# Minibinder design review: acyl carrier protein

The target is acyl carrier protein.

Target sequence: MSDDEILERIKKVITNQLGIEPDDIKLESTFFEDLDADSLDIVELILTFEEAFKIDISDEAAAEMTSVQDVFNFVKKIIEEKG

Starting binder: SAREAYIARIEDVIDAIQDFLDSDPDDEEEAQEQVLFVLLKAAFLLRRRPDGGAEFRRIVRSSRYLPSRAERHRAVLERLLDLLERLLEELRAQ

Backbone model:
Amino acid sequence: MSDDEILERIKKVITNQLGIEPDDIKLESTFFEDLDADSLDIVELILTFEEAFKIDISDEAAAEMTSVQDVFNFVKKIIEEKG
Amino acid sequence: SAREAYIARIEDVIDAIQDFLDSDPDDEEEAQEQVLFVLLKAAFLLRRRPDGGAEFRRIVRSSRYLPSRAERHRAVLERLLDLLERLLEELRAQ
């Protein structure tokens, strides 16, 4: 799975959950401040990312995911480990 | 034991929910951080059970009709508290 495919899937999840256009979502976008996600949105996003990529995200790792970049880095790391 | 550790984690989350409900912080950013922390802990604990993940999602989604973040936070946490207390009762009876 390429970097572009990972990012496109992350953006699709965010668009579907928050209604934000894909072109308005950047790697550096923060969920709370830039994407206006509240805590319920964020937890649902995390659960949806787990399902979309078939990965487990610990509560500790999820608590440190404040931006799209954080999710991308985590997914890429897990996919490379499965390899 | 792993069972005792699991029970202790649920008790900690129940305490954290109760502390939030009792304190009702005025600062919205502080409230959001506390709610997120509790929600993540609860989700992680509940998905270890066959129906837990689905029940967690139902609770979170059930609050969407409420008009304010504060009302949604409180409703979700009260329902999670009830669910986790029932889970504890079940585990302790085994």
């Amino acid at each position: 799975m390429s970097d572009d495919e990972i990012l496109e899937r992350i953006k699709k999840v965010i668009t579907n959950q928050l209604g934000i256009e894909p072109d308005d979502i950047k790697l550096e976008s923060t969920f709370f401040e830039d994407l206006d996600a509240d805590s319920l949105d964020i937890v649902e996003l995390i659960l949806t990312f787990e399902e979309a990529f078939k990965i487990d995200i610990s509560d500790e790792a999820a608590a440190e995911m404040t931006s799209v970049q954080d999710v991308f880095n985590f997914v890429k790391k897990i996919i490379e480990e499965k390899g | 034991s792993a069972r005792e550790a699991y029970i202790a984690r649920i008790e900690d989350v129940i305490d954290a929910i109760q502390d939030f409900l009792d304190s009702d912080p005025d600062d919205e950013e502080e409230a959001q951080e506390q709610v997120l922390f509790v929600l993540l802990k609860a989700a992680f604990l509940l998905r270890r059970r066959p129906d837990g993940g689905a029940e967690f999602r139902r609770i979170v989604r059930s609050s969407r009709y409420l008009p304010s973040r504060a009302e949604r936070h409180r409703a979700v946490l009260e329902r999670l508290l009830d669910l986790l207390e029932r889970l504890l009762e079940e585990l302790r009876a085994q």

All structures here are predicted, and each effect comes from comparing computed interfaces rather than from measurement.

## Edits across the binding face

The first step makes four edits to the binder: L to I at position 40, K to R at position 41, R to Q at position 61 and H to F at position 73. The modelled interaction gets stronger, and this becomes the working design. On the binder's third helix, I40 keeps the contact with target A62 and trades A63 for D59, while R41 gives up the lysine's salt bridges to target D59 and E60. On the fourth helix, Q61 loses the bridge to target E44. On the fifth, F73 lies against target S39 as well as L40, and elsewhere binder Q32 gains a hydrogen bond to the S39 side chain. Better packing may outweigh the lost charge pairs, though no single edit can take the credit.

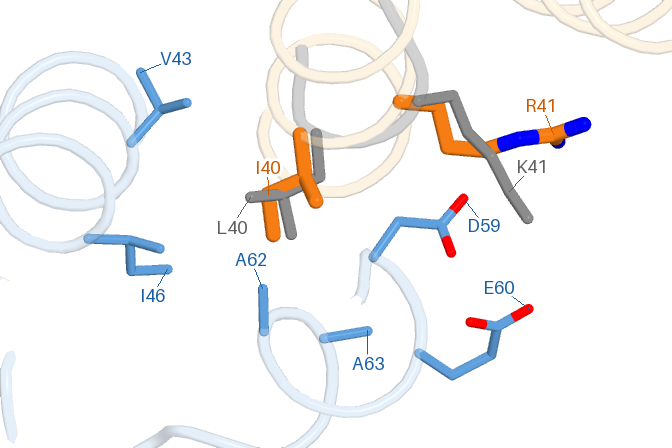
L to I at position 40 and K to R at position 41 near target D59, E60, A62 and A63, with old side chains gray, new ones orange and target residues blue. These views use one predicted model apiece and draw its polar contacts as dashes; the text counts only contacts that most of the models share.

## Around target S39 and L40

The next step changes V to T at position 76, and the modelled interaction holds level. Both side chains touch target L40 from the binder's fifth helix. Threonine has nearly the shape of valine, which is probably all this contact needs. The working design keeps V76.

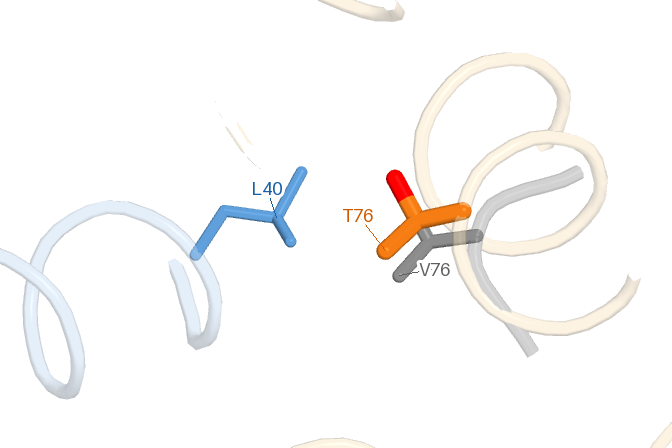
V to T at position 76, beside target L40.

A step combining L to I at position 36, A to S at position 43, R to W at position 57 and R to M at position 64 makes the modelled interaction much weaker. No reliable binding arrangement emerges, so only the old contacts can be read. Binder L36 sat against target F32, S39 and I42, and A43 grazed target V43 and L47. Binder R57 formed a salt bridge with target E51, and R64 with D41 and E44. Stripping two positive charges from an acidic surface is a plausible cause, as is reshaping position 36. The edits are dropped.

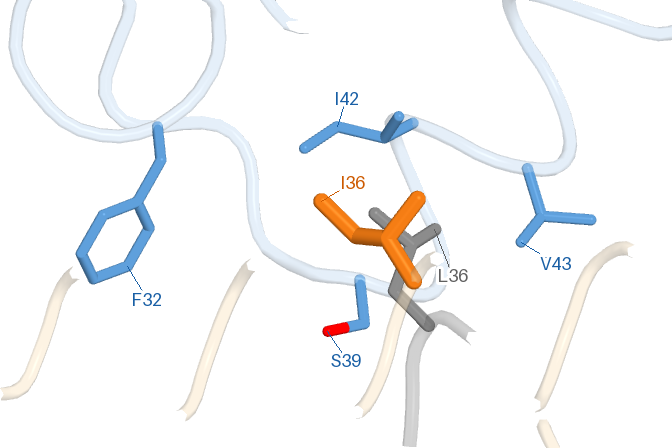
L to I at position 36, with target F32, S39, I42 and V43.

## Target E50

With R to K at position 47, the modelled interaction strengthens, and the edit joins the working design. Both residues reach from the binder's third helix to form a salt bridge with target E50. The charge pairing survives, and the contacts do not show why lysine does better.

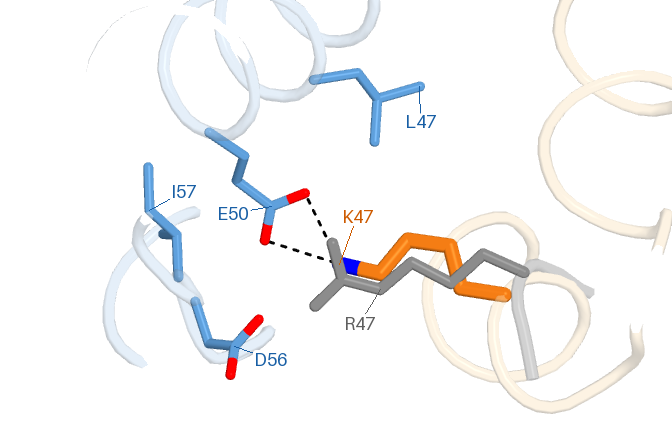
R to K at position 47, with target L47, E50, D56 and I57.

## Target F32 through E44

Changing V to I at position 60 leaves the modelled interaction about where it was. On the binder's fourth helix, valine touches target L40 and E44, whereas isoleucine touches only L40. The extra carbon seems to fit without adding anything useful here, so V60 stays.

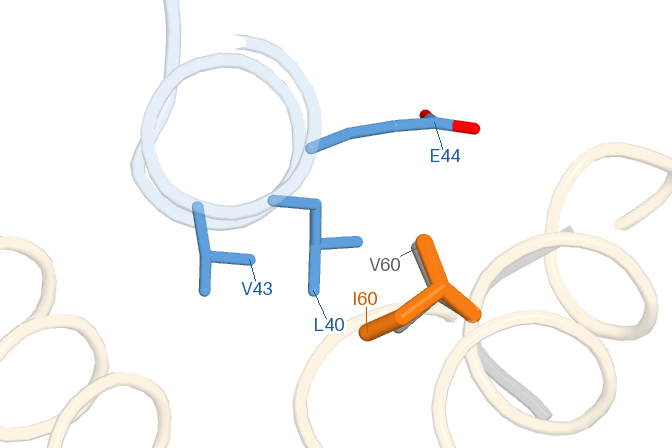
V to I at position 60, with target L40, V43 and E44.

The step from L to V at position 36 weakens the modelled interaction sharply and is discarded. Valine still meets target F32, S39 and I42, but its neighbors suffer: binder Q32 loses its hydrogen bonds to the backbone and side chain of target S39, and binder L39 leaves target V43. New contacts elsewhere, including a salt bridge from binder R69 to target D36, do not compensate. The shorter, beta-branched side chain probably changes how the third helix seats.

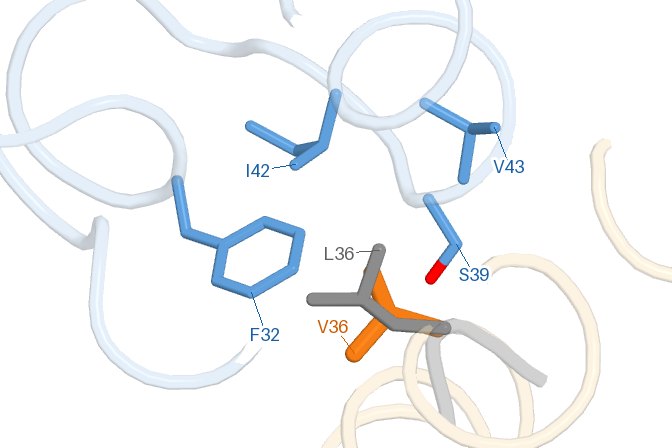
V in place of L at position 36, with target F32, S39, I42 and V43.

After F to Y at position 73, the modelled interaction is essentially unchanged. The ring still covers target D38, S39 and L40, and tyrosine adds a hydrogen bond to the S39 backbone. Meanwhile binder L36 loses target F32, binder Q61 loses a hydrogen bond to target E44, and binder E29 comes close to the like-charged target E33. Gains and losses may cancel, and the working design retains F73.

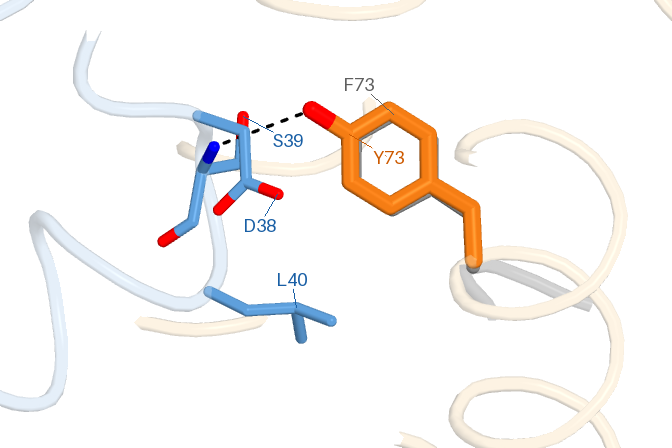
F to Y at position 73, with target D38, S39 and L40.

Next comes Q to D at position 32, which gives a weaker modelled interaction and is not kept. At the start of the binder's third helix, aspartate preserves the hydrogen bonds with target S39 and the contact with F32. It no longer rests against target D38, however, and binder R69 loses its salt bridge to that residue. A negative charge is likely unwelcome so near D38, even with the hydrogen bonds intact.

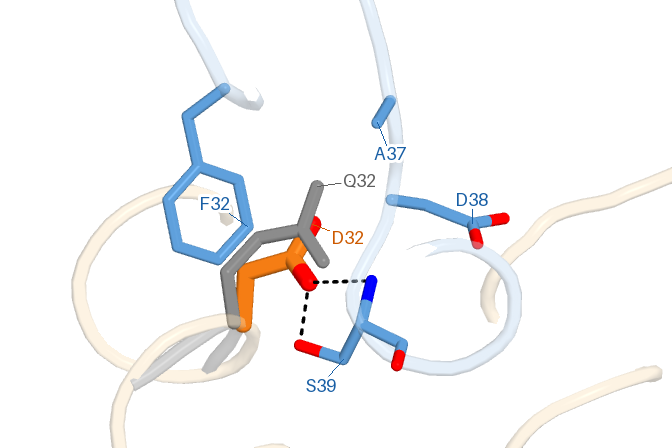
Q to D at position 32, with target F32, A37, D38 and S39.

V to F at position 60 makes the modelled interaction far weaker, so valine remains. The ring touches target V43 in addition to L40 and E44, while neighboring binder Q61 loses its hydrogen bond to E44. Since isoleucine is tolerated, the likely problem is a ring too bulky for the space. Touching more of the target does not guarantee a better fit.

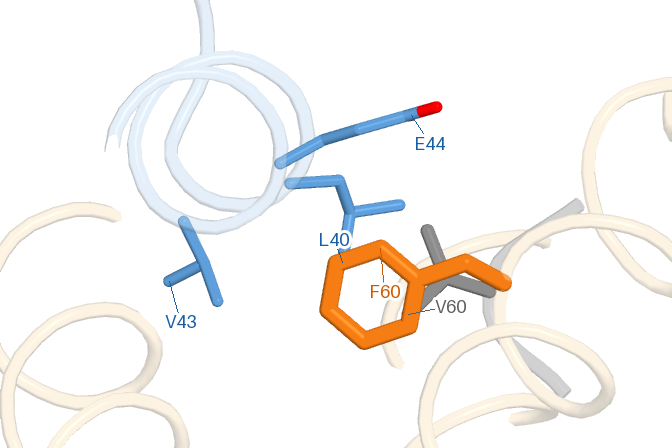
V to F at position 60, with target L40, V43 and E44.

Another step brings together Q to V at position 32, L to M at position 36, K to A at position 47 and F to A at position 73. The modelled interaction falls off steeply. Binder V32 loses the hydrogen bonds with target S39, and M36 no longer reaches target I42. Binder A47 cannot form the bridge to target E50, and A73 leaves target D38, S39 and L40 uncovered. Any of these losses could matter, and none of the edits is retained.

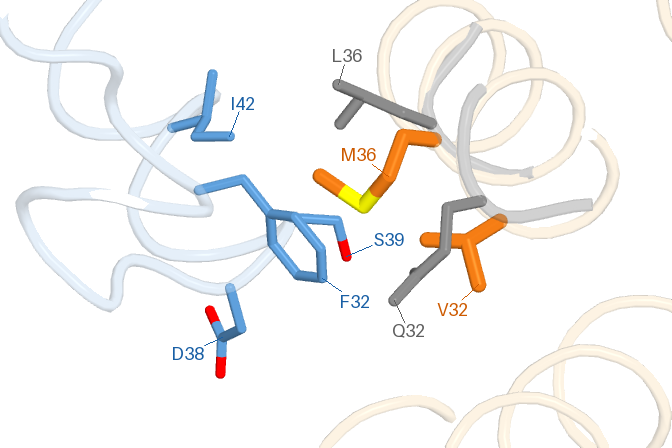
L to M at position 36 and Q to V at position 32 near target F32, D38, S39 and I42, with the old binder laid onto the new pose.

## Target D59

The step from F to G at position 44 yields a stronger modelled interaction and is carried forward. The phenylalanine on the binder's third helix lay against target D59, which glycine only brushes. A large nonpolar ring is a poor partner for a carboxylate, so removing it may let D59 stay solvated or let the helix settle. This remains an inference, since no new contact accounts for the gain.

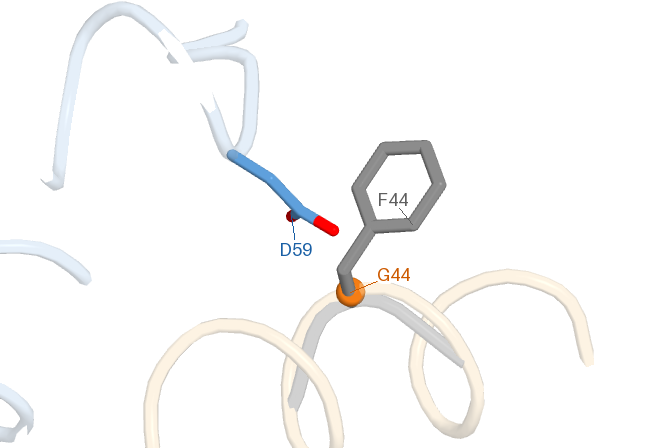
F to G at position 44, beside target D59.

## The target helix from S39 to E51

With R to M at position 9, L to K at position 39, V to L at position 60 and F to I at position 73, the modelled interaction becomes much weaker. The prediction finds no dependable placement for the binder, and the edits are set aside. R9, on the binder's first helix, had a salt bridge with target D59. The other three residues all touched target L40, with binder L39 also meeting S39 and V43. Burying a lysine in that largely nonpolar patch would be costly, though its effect is not isolated.

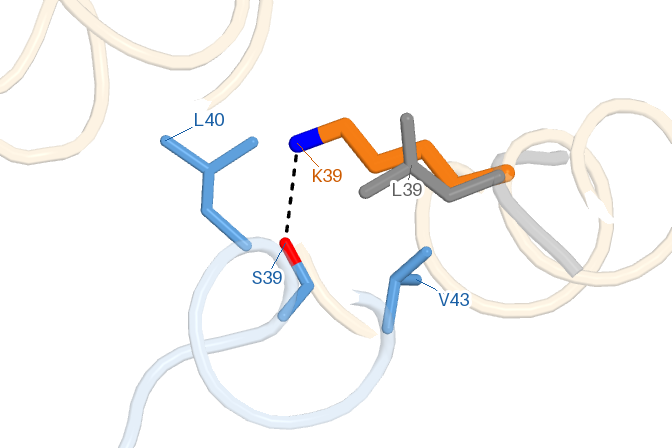
L to K at position 39, with target S39, L40 and V43.

The following step makes E to H at position 28, E to A at position 29, A to M at position 43 and V to I at position 60. The modelled interaction grows stronger, and all four enter the working design. Binder M43 reaches target I46 and L47, where alanine made only glancing contact with V43 and L47. Binder I60 keeps target L40 and exchanges E44 for V43. Positions 28 and 29, on the binder's second helix, make no lasting contact before or after, but removing their negative charges may ease repulsion from the acidic target. Binder R69 loses its bridge to target D38. Because I60 alone made no difference earlier, the gain probably comes from the other edits or from the combination.

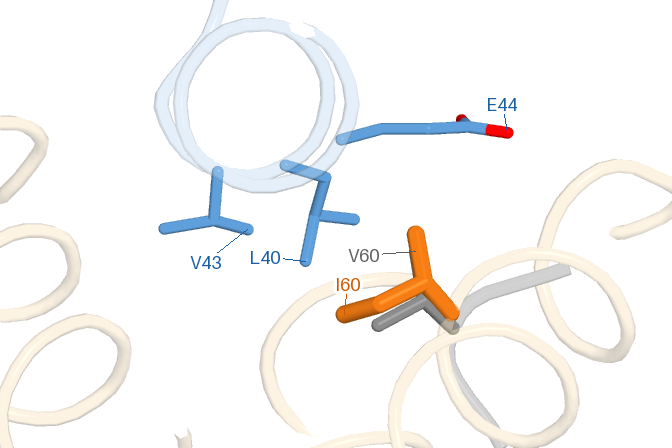
V to I at position 60, shown with target L40, V43 and E44.

Combining E to D at position 33, F to W at position 37, L to Y at position 39 and R to Q at position 64 weakens the modelled interaction greatly. Binder D33 is marginal to the interface, as the glutamate was, and W37 gains a contact with target A63. Binder Y39 meets the same target residues as leucine, but Q64 loses the salt bridges to target D41 and E44. Binder Q32 also loses hydrogen bonds to target S39, and binder V35 lifts off that residue. Larger rings may displace the third helix while the lost charge loosens the fourth. The working design is unchanged.

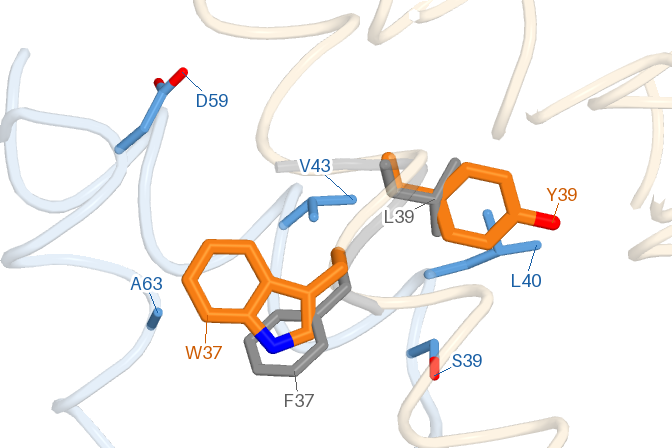
L to Y at position 39 and F to W at position 37, with target S39, L40, V43, D59 and A63.

A much weaker modelled interaction follows Q to Y at position 32, M to W at position 43, R to S at position 57 and F to T at position 73. Binder Y32 and W43 both touch more of the target, Y32 adding S39 and I42 to its packing and W43 adding E50, I57 and A62. Yet Y32 keeps only its main-chain hydrogen bond to target S39, and binder K47 loses its bridge to E50. Binder S57 gives up the bridges to target E44 and E51, and T73 only skims target D38 and L40. The added bulk apparently cannot replace the lost interactions, and the set is dropped.

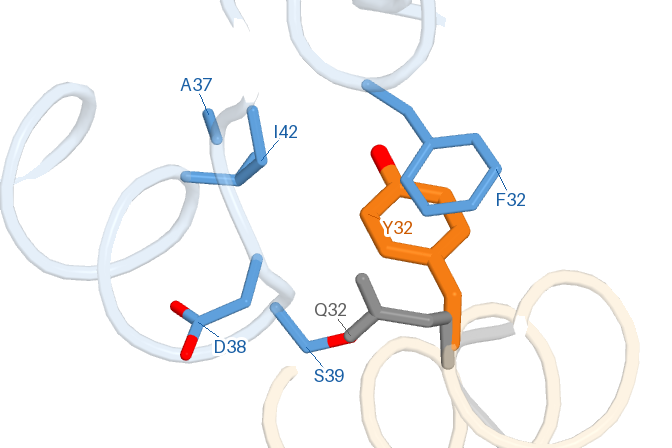
Q to Y at position 32, with target F32, A37, D38, S39 and I42.

The step with K to R at position 47, F to Q at position 56, R to N at position 69 and F to T at position 73 leaves the modelled interaction far weaker and is not adopted. Binder R47 preserves the salt bridges that lysine now makes to target E50 and D56, along with a hydrogen bond to the I57 backbone. Binder N69 replaces packing against target D38 with a hydrogen bond. The clearest losses are the rings: binder Q56 hardly meets target V43 and leaves L47, while T73 retains just a faint contact with target L40. Uncovering these nonpolar residues is the likeliest cost.

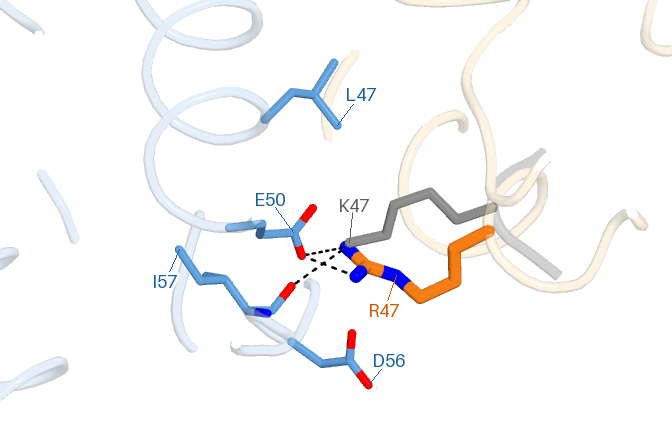
K to R at position 47, shown with target L47, E50, D56 and I57.

When L to F at position 39, M to G at position 43, F to S at position 56 and R to T at position 57 are made together, the modelled interaction weakens substantially. Binder F39 keeps leucine's partners, target S39, L40 and V43. Binder G43 loses target I46 and L47, and S56 and T57 only graze L47. T57 also forfeits the bridges to target E44 and E51 and a hydrogen bond to T48. Shrinking three side chains around target L47 probably leaves that patch poorly covered, and these edits are discarded.

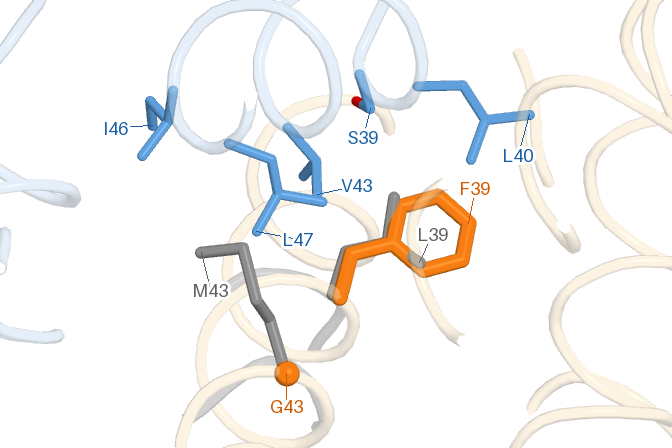
L to F at position 39 and M to G at position 43, with target S39, L40, V43, I46 and L47.

## The whole interface

The best design overall is the working design that gained H28, A29, M43 and I60, on top of the earlier I40, R41, G44, K47, Q61 and F73. Its modelled interaction is much stronger than that of the starting binder, and its interface is predicted with confidence.

Final binder: SAREAYIARIEDVIDAIQDFLDSDPDDHAEAQEQVLFVLIRAMGLLKRRPDGGAEFRRIIQSSRYLPSRAERFRAVLERLLDLLERLLEELRAQ

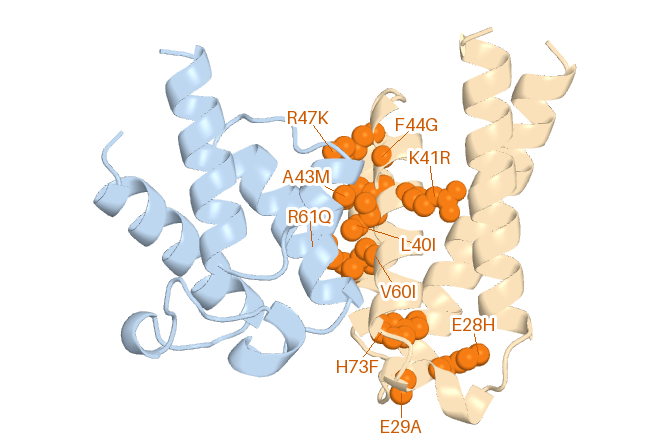
The whole final complex, with the target pale blue, the binder pale orange and side chains that differ from the start as orange spheres.

## What this target wants

The predictions favor close-fitting nonpolar side chains along target L40, I42, V43, I46 and L47. The binder supplies L36, L39, M43 and F56, with valine or isoleucine at position 60 and an aromatic ring, F or Y, at position 73. Position 76 accepts valine or threonine. At target S39, the predictions favor glutamine at binder position 32, which offers hydrogen bonds without a negative charge.

Around this core, the favored design meets acidic residues with positive ones: binder K47 at target E50 and D56, R57 at E44 and E51, R64 at D41 and E44, and R72 at D38. Lysine is preferred to arginine at position 47. Support for R57 and R64, as for L39, M43 and F56, comes from combined edits and is less certain.

The single edits argue against valine at binder position 36, aspartate at 32 and phenylalanine at 60, and they favor glycine over phenylalanine at 44, opposite target D59. More broadly, the predictions favor keeping the hydrogen bonds to target S39 and the cover over L40 and L47, and avoiding extra bulk that adds contacts at their expense.